# Side-chain edits in a minibinder against a DUF985 domain-containing protein

The site on this DUF985 domain-containing protein posed a mixed chemical problem. Aromatic rings and prolines lay close to side chains of both charges, so a binder had to cover nonpolar surface while accommodating polar groups that would otherwise be satisfied by water. All structures and effects on binding described here were computed predictions, and none was measured in a laboratory.

Target sequence: MHPTAAALIRSLDLAPHPEGGHYRRIHASARQVTDNGQTRPAMTAIRFLLSAGECSAWHRVDAEETWHWQLGDALELLIYDTCTEQVQRVIVDAAERGEPMHVVPAGCWQAARSLGDFTLAGCTVSPGFVWEGFALLDKASPLAARLATLLPR

Starting minibinder, 89 residues: SKKEEAIELLKEFRKLLKKAPATSGMEFLADMFEDAMQKLEQGEFEKVIKAMKKALEFFKYFADNNGNDKSLPDIQEFFKKALKKLKKQ

Here is the predicted structure of the unmutated complex.
């Protein structure tokens, strides 16, 4: 692990995430909203760090998730929309090199990796993140096989 | 009652998390526990059951992708017992 990434994990008190990488929830709104009969915070925010060799595994959130580049190397963000069956590739980076902020639509599958030693990002979810609305892609699913054929890795 | 059973299960879960080493990667379970307590305070008992099922699912996924942890069997056994108890209705 790159020394700067290790230092950030310690100083920001980041912990492993089920999807991969390291995170810490830094905010969940006290204000609640109701979305499709589900009560949840109006917004949540995390710090999220990906090191070289790690990835944010394919996952889906039932709300809009915004990736905010903050520090380090460029991040490759992949978005798959089940309705259009297309993959979008976004480079999240400082404004002069890429998109410093990108919104993933609710219900799209997404995956990410650092294109260098590490990337530190902020992730905000609105309406706020709830674990009931989070799903990891089953590696044995037909979709996982399909995504593997669409992406040269 | 469902409320009393949910309270006792969440207290037992908290004790289990306190036994885990700080470097074990159990912090996402703590976040899920806080979210489950909030649902309980709102009277959403069925959602507490769903939250516990999700926690076990993610715990298994995490364990499969991050190597073995000697505490994993104890945590898995707790989840199975708790879910069986809560599903009894």
């Amino acid at each position: 692990m790159h020394p700067t990434a290790a230092a950030l994990i310690r100083s920001l008190d980041l912990a492993p995430h089920p999807e991969g990488g390291h995170y810490r929830r830094i905010h969940a709104s006290a204000r609640q909203v109701t979305d499709n009969g589900q009560t949840r915070p109006a917004m949540t925010a995390i710090r999220f760090l990906l090191s070289a060799g790690e990835c944010s595994a394919w996952h889906r959130v039932d709300a809009e998730e915004t990736w905010h580049w903050q520090l380090g190397d460029a991040l490759e963000l992949l978005i798959y929309d089940t309705c259009t069956e297309q993959v979008q590739r976004v480079i999240v980076d400082a404004a002069e090199r890429g998109e410093p902020m990108h919104v993933v639509p609710a219900g799209c599958w997404q995956a990410a990796r650092s294109l260098g030693d590490f990337t530190l990002a902020g992730c905000t979810v609105s309406p706020g993140f709830v674990w009931e609305g989070f799903a990891l892609l089953d590696k044995a699913s037909p979709l996982a096989a399909r995504l593997a054929t669409l992406l040269p890795r | 009652s469902k409320k009393e059973e949910a309270i006792e299960l969440l207290k037992e879960f908290r004790k289990l998390l306190k036994k885990a080493p700080a470097t074990s990667g159990m912090e996402f379970l703590a976040d899920m526990f806080e979210d489950a307590m909030q649902k309980l305070e709102q009277g959403e008992f069925e959602k507490v059951i769903k939250a516990m099922k999700k926690a076990l699912e993610f715990f298994k996924y995490f364990a499969d992708n991050n190597g073995n942890d000697k505490s994993l069997p104890d945590i898995q056994e707790f989840f199975k017992k708790a879910l069986k108890k809560l599903k009894k209705q």

The binder faced the target with helices 2 and 3. Each mutant was made from, and compared with, the best design so far, called the incumbent.

## F58G

F58G, in helix 3, was predicted to be harmful. Binder F58 had rested against target P18, W131, F134 and L136, whereas the mutant could not be placed with confidence. Glycine probably left this hydrophobic patch uncovered, and its flexibility may also have weakened the helix.

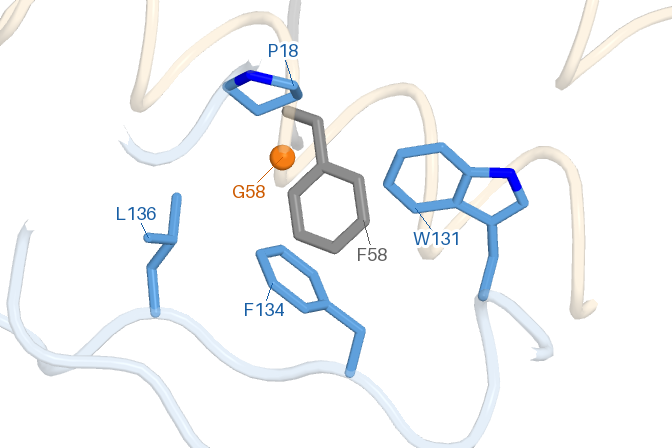
F58G beside target P18, W131, F134 and L136, with the old side chain in gray, the new residue in orange and target residues in blue. Dashes in these pictures mark polar contacts in a single prediction; a bond that most other predictions lack is treated as absent in the text.

## K47D and K54H

Combining K47D and K54H in helix 3 gave a predicted loss. Binder K47 had only grazed target G37, Q38 and E132, while K54 had lain against target E132 and hydrogen-bonded to the backbone of F134. No reliable binding arrangement emerged. Removing positive charge and adding a carboxylate near E132 was plausibly unfavorable, although the edits were not separated.

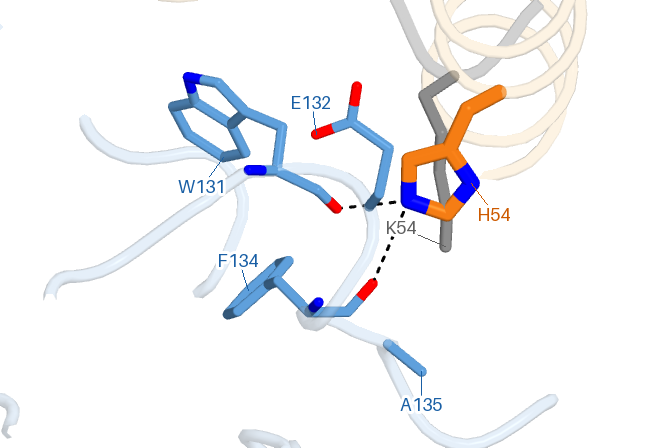
K54H with target W131, E132, F134 and A135.

## F28Q and F58M

With F28Q in helix 2 and F58M in helix 3, the modelled interface deteriorated. Binder F28 had contacted target P18, Y23 and W131, sharing P18 and W131 with F58. The mutant's position was uncertain, but a polar amide and a flexible thioether may together have matched these rings less well than the phenylalanines had.

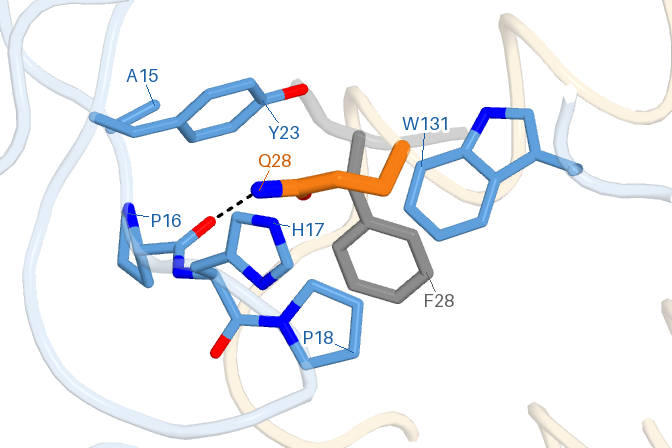
F28Q among target residues including P18, Y23 and W131.

## F28R and F58V

The predicted effect of F28R with F58V was negative. The same aromatic contacts were at stake, and again no dependable pose was obtained. Arginine would have brought a charge into a largely nonpolar setting, while valine is short and favors helices poorly. Either could have been responsible.

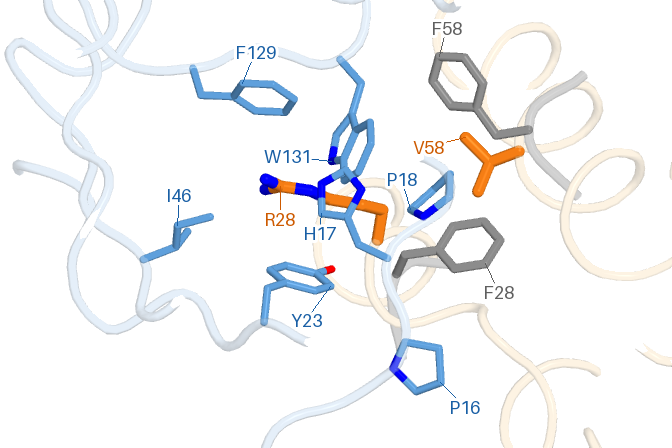
F28R and F58V laid onto the earlier design's pose, near target P18, Y23, F129 and W131.

## N65M

N65M, in helix 3, was expected to reduce affinity. Binder N65 had formed a hydrogen bond with target K139, which methionine is poorly suited to replace, and the mutant had no well-defined placement. Exposed hydrogen bonds often contribute little, however, so this contact did not clearly explain the result.

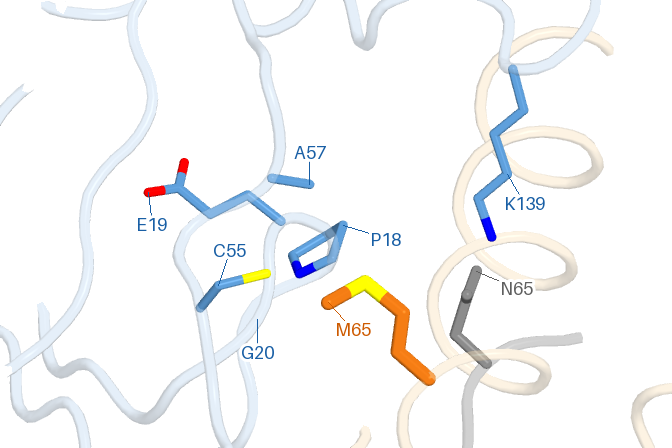
N65M near target P18, E19, A57 and K139.

## G25W and D31M

Pairing G25W in a loop with D31M in helix 2 was predicted to be harmful. Binder G25 had brushed target P16, and D31 had hydrogen-bonded to target Y23. The new contacts could not be assigned reliably, and this mutant alone could not distinguish added bulk from a missing carboxylate as the cause.

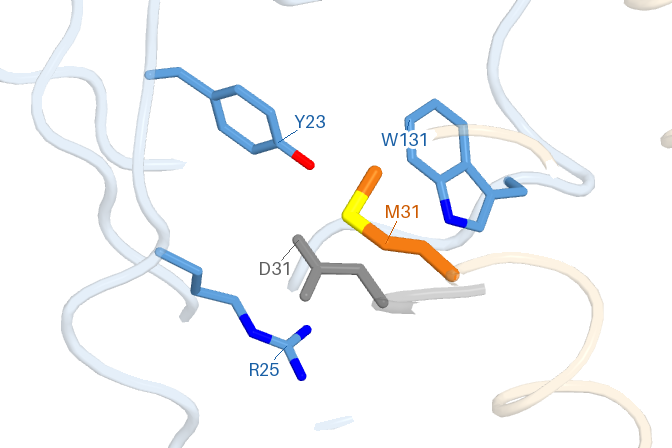
D31M with target Y23, R25 and W131.

## I7E, M32A and Y61E

Together, I7E, M32A and Y61E were predicted to be harmless but offered no gain, so the starting design remained the incumbent. Binder position 7, in helix 1, made no lasting target contact in either form. In helix 2, A32 still touched target W131, as M32 had. In helix 3, E61 gave up the tyrosine's packing against target P18, L136 and K139.

Binder N65 also lost its hydrogen bond to K139, suggesting that this bond was dispensable. New contacts from binder E27 and F28 to target Y23, and from binder D31 to target R25, may have offset the losses.

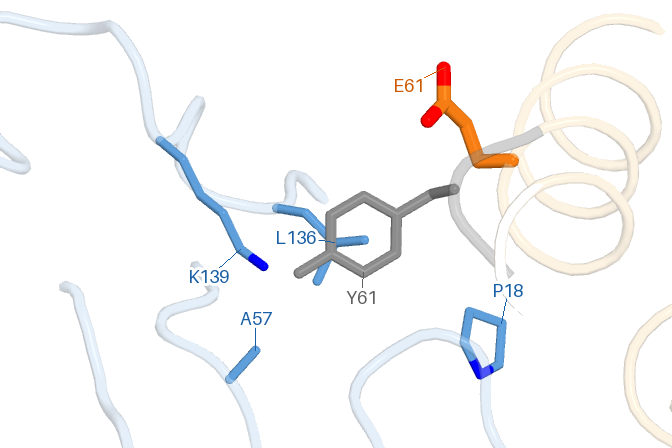
Y61E with target P18, A57, L136 and K139.

## F28W

F28W produced a large predicted gain and became the incumbent. Binder W28 met the same target residues as F28, namely P18, Y23 and W131, but the larger indole probably covered them more fully. Its surroundings also changed. Binder D31 exchanged its hydrogen bond to Y23 for one to W131 and formed a salt bridge with target R25, which binder D35 released. Binder F62 gained contact with target H17.

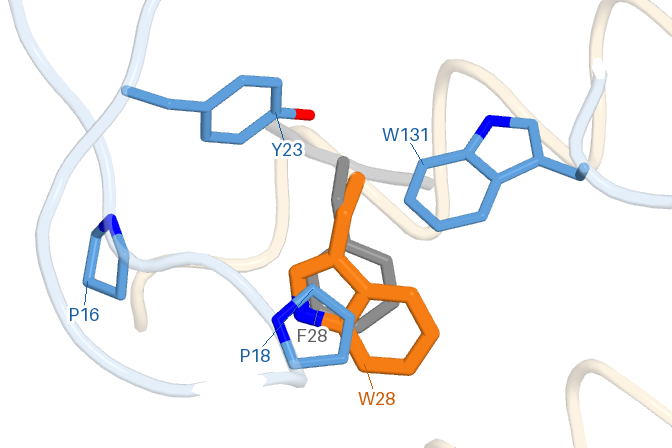
F28W with target P16, P18, Y23 and W131.

## K39I and K54E

The modelled interface deteriorated sharply with K39I in helix 2 and K54E in helix 3. In the incumbent, binder K39 had formed a salt bridge with target E132, and K54 had hydrogen-bonded to the target backbone at W131, E132 and F134. The mutant lacked a trustworthy pose. Isoleucine cannot form an ion pair, and a carboxylate cannot donate hydrogen bonds to carbonyls and may have repelled E132, so both edits were plausible contributors.

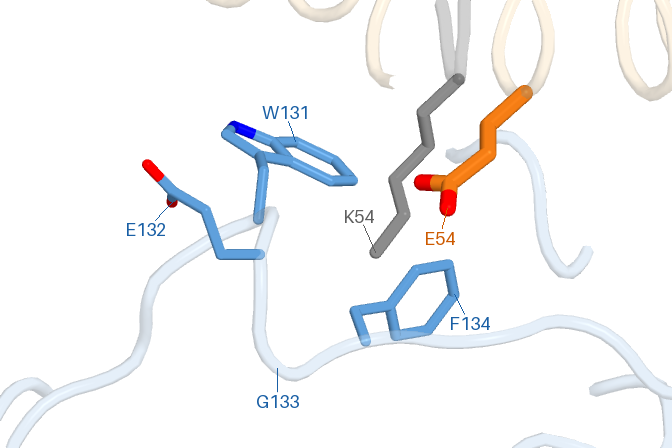
K54E laid onto the earlier design's pose, beside target W131, E132, G133 and F134.

## D31E, D35E and F58L

The combination of D31E, D35E and F58L was predicted to be helpful and was carried forward. Binder E31 kept the links to target R25 and W131, added a hydrogen bond to Y23, and lay against both aromatic residues. Where D35 had scarcely reached W131, binder E35 packed against target V130 and W131 and hydrogen-bonded to the backbone of W131 and E132, despite approaching the negative charge of E132.

Binder L58 retained contact with target W131, F134 and L136. Binder W28 gained a backbone hydrogen bond to Y23, and K47 a salt bridge to E132. Glutamate's extra methylene plausibly supplied useful reach, but no single edit could be credited.

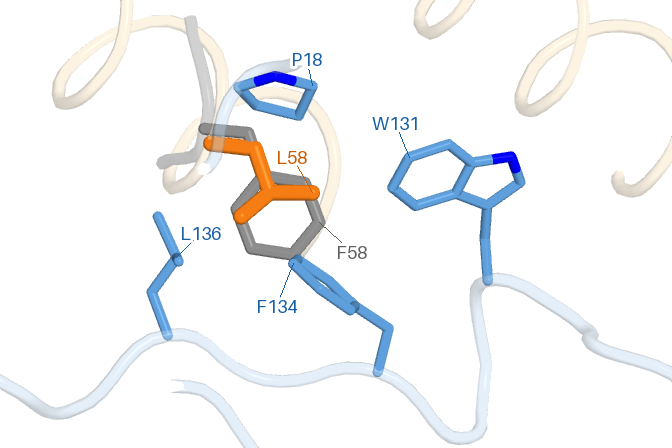
F58L with target P18, W131, F134 and L136.

## E31V

E31V was expected to reduce affinity greatly. Binder V31 still touched target W131, but the hydrogen bonds to Y23 and W131, the packing against Y23 and the salt bridge to R25 disappeared. This isolated edit suggested that position 31 needed a polar tip able to reach those partners.

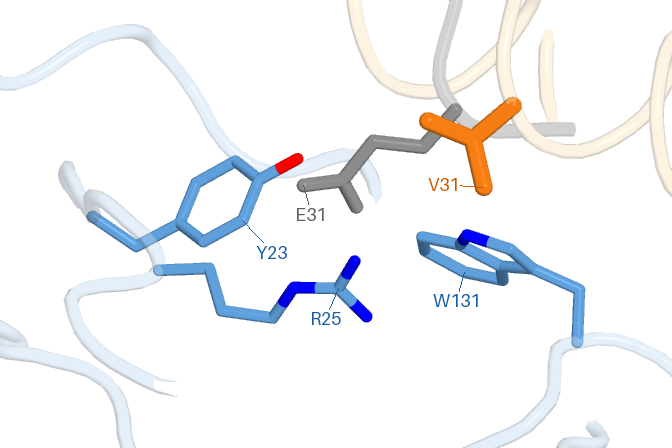
E31V with target Y23, R25 and W131.

## E27L, E35A and K54A

A large predicted loss followed E27L, E35A and K54A. Binder L27, in helix 2, kept contact with target A15 and Y23 and added R24, but neither alanine held a steady contact. Binder E31 also stopped packing against target W131, and K47 lost its salt bridge to target E132. The likeliest cause was removal of the hydrogen bonds from E35 and K54 to the target backbone, though the individual effects were unresolved.

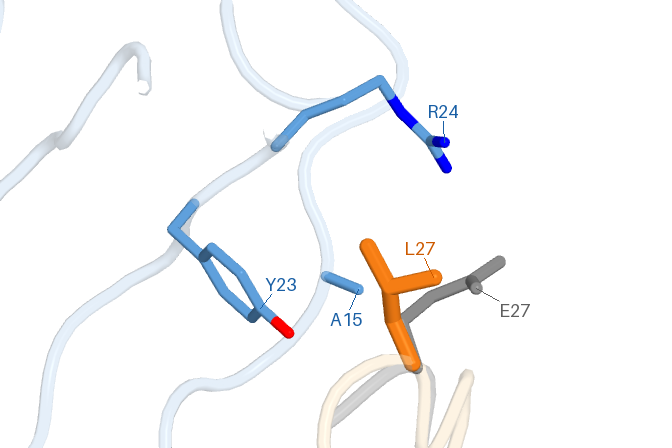
E27L with target A15, Y23 and R24.

## Y61N

The predicted effect of Y61N was neutral, and the incumbent was retained. Binder Y61 had rested on target L136 and K139, while N61 kept the L136 contact and hydrogen-bonded to K139. As with the earlier mutant containing Y61E, a ring appeared unnecessary here.

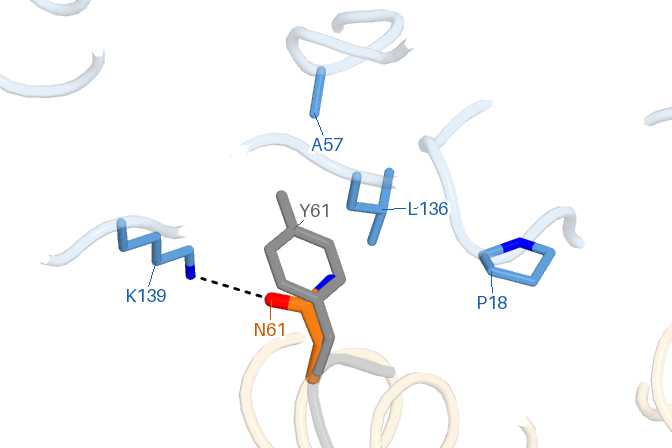
Y61N with target P18, A57, L136 and K139.

## G25W

G25W alone left predicted binding about unchanged and was not adopted. Binder W25 settled against target P16, where glycine had only skimmed A15 and P16, so closer contact brought no evident benefit. This pointed toward D31M as the harmful member of the earlier pair, although the incumbent had since changed.

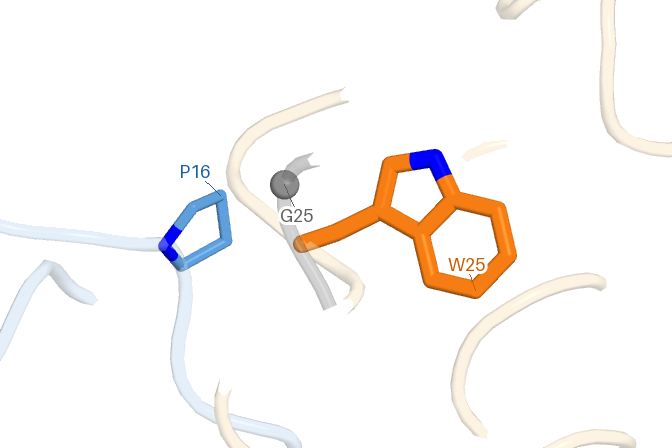
G25W beside target P16.

## S24P and M32I

With S24P and M32I the modelled interface improved, and this mutant became the incumbent. Binder loop position 24 had no persistent target contact before or after, and I32 lay against target W131 as M32 had. The contacts therefore did not explain the gain. Proline may have stiffened the loop, or isoleucine may have fitted more snugly.

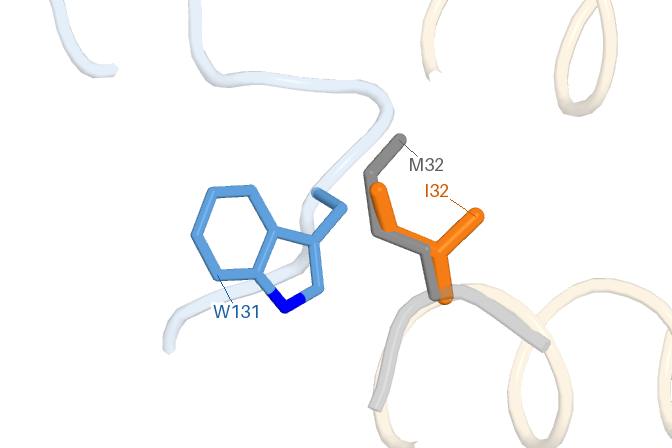
M32I beside target W131.

## E27R and K47S

E27R with K47S gave a predicted loss and was not kept. Binder R27 retained contact with target A15, added Y23, and reached D13 through a salt bridge and a hydrogen bond to its backbone. Binder S47, however, lost the lysine's packing and salt bridge with target E132. Although binder K50 took over that ion pair, K54 lost its hydrogen bonds to the backbone of target W131 and E132. Disruption there may have outweighed the new contacts.

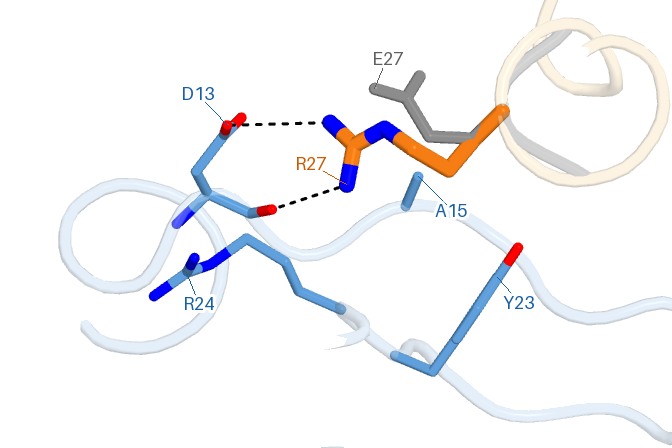
E27R with target D13, A15, Y23 and R24.

## The design carrying S24P, F28W, D31E, M32I, D35E and F58L

The best design overall combined these edits. It had a confidently modelled interface and represented a large predicted gain over the start.

Final sequence: SKKEEAIELLKEFRKLLKKAPATPGMEWLAEIFEEAMQKLEQGEFEKVIKAMKKALELFKYFADNNGNDKSLPDIQEFFKKALKKLKKQ

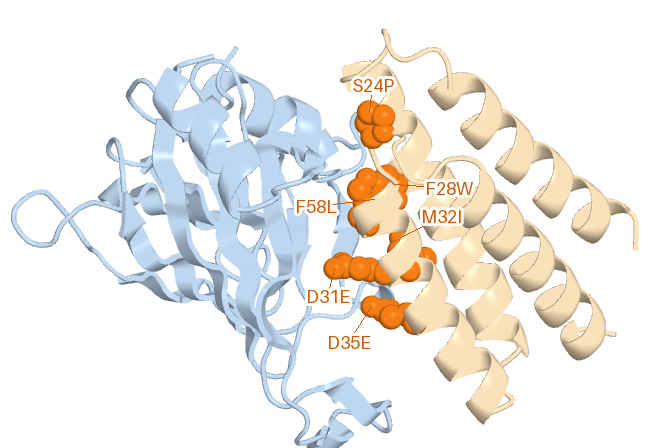
The final complex, with the target in pale blue, the binder in pale orange and side chains that differ from the start as orange spheres.

## What the target wanted from a binder

The predictions favored a hydrophobic center around target W131. Tryptophan at binder position 28 covered target P18, Y23 and W131, while a substantial nonpolar residue at 58, leucine or phenylalanine, covered W131, F134 and L136. Isoleucine served at 32, though its benefit was not separated from that of proline at 24.

Around this center, they favored long charged side chains: glutamate at 31 for target Y23, R25 and W131, glutamate at 35 and lysine at 54 for the target backbone around E132, and lysines at 39 and 47 for its carboxylate. Among these, only position 31 was tested alone. Positions 25 and 61 tolerated change.

The predictions argued against glycine at 58, valine at 31 and, for unclear reasons, methionine at 65. They also disfavored combinations that removed the aromatic ring at 28 or stripped away the lysines facing target E132.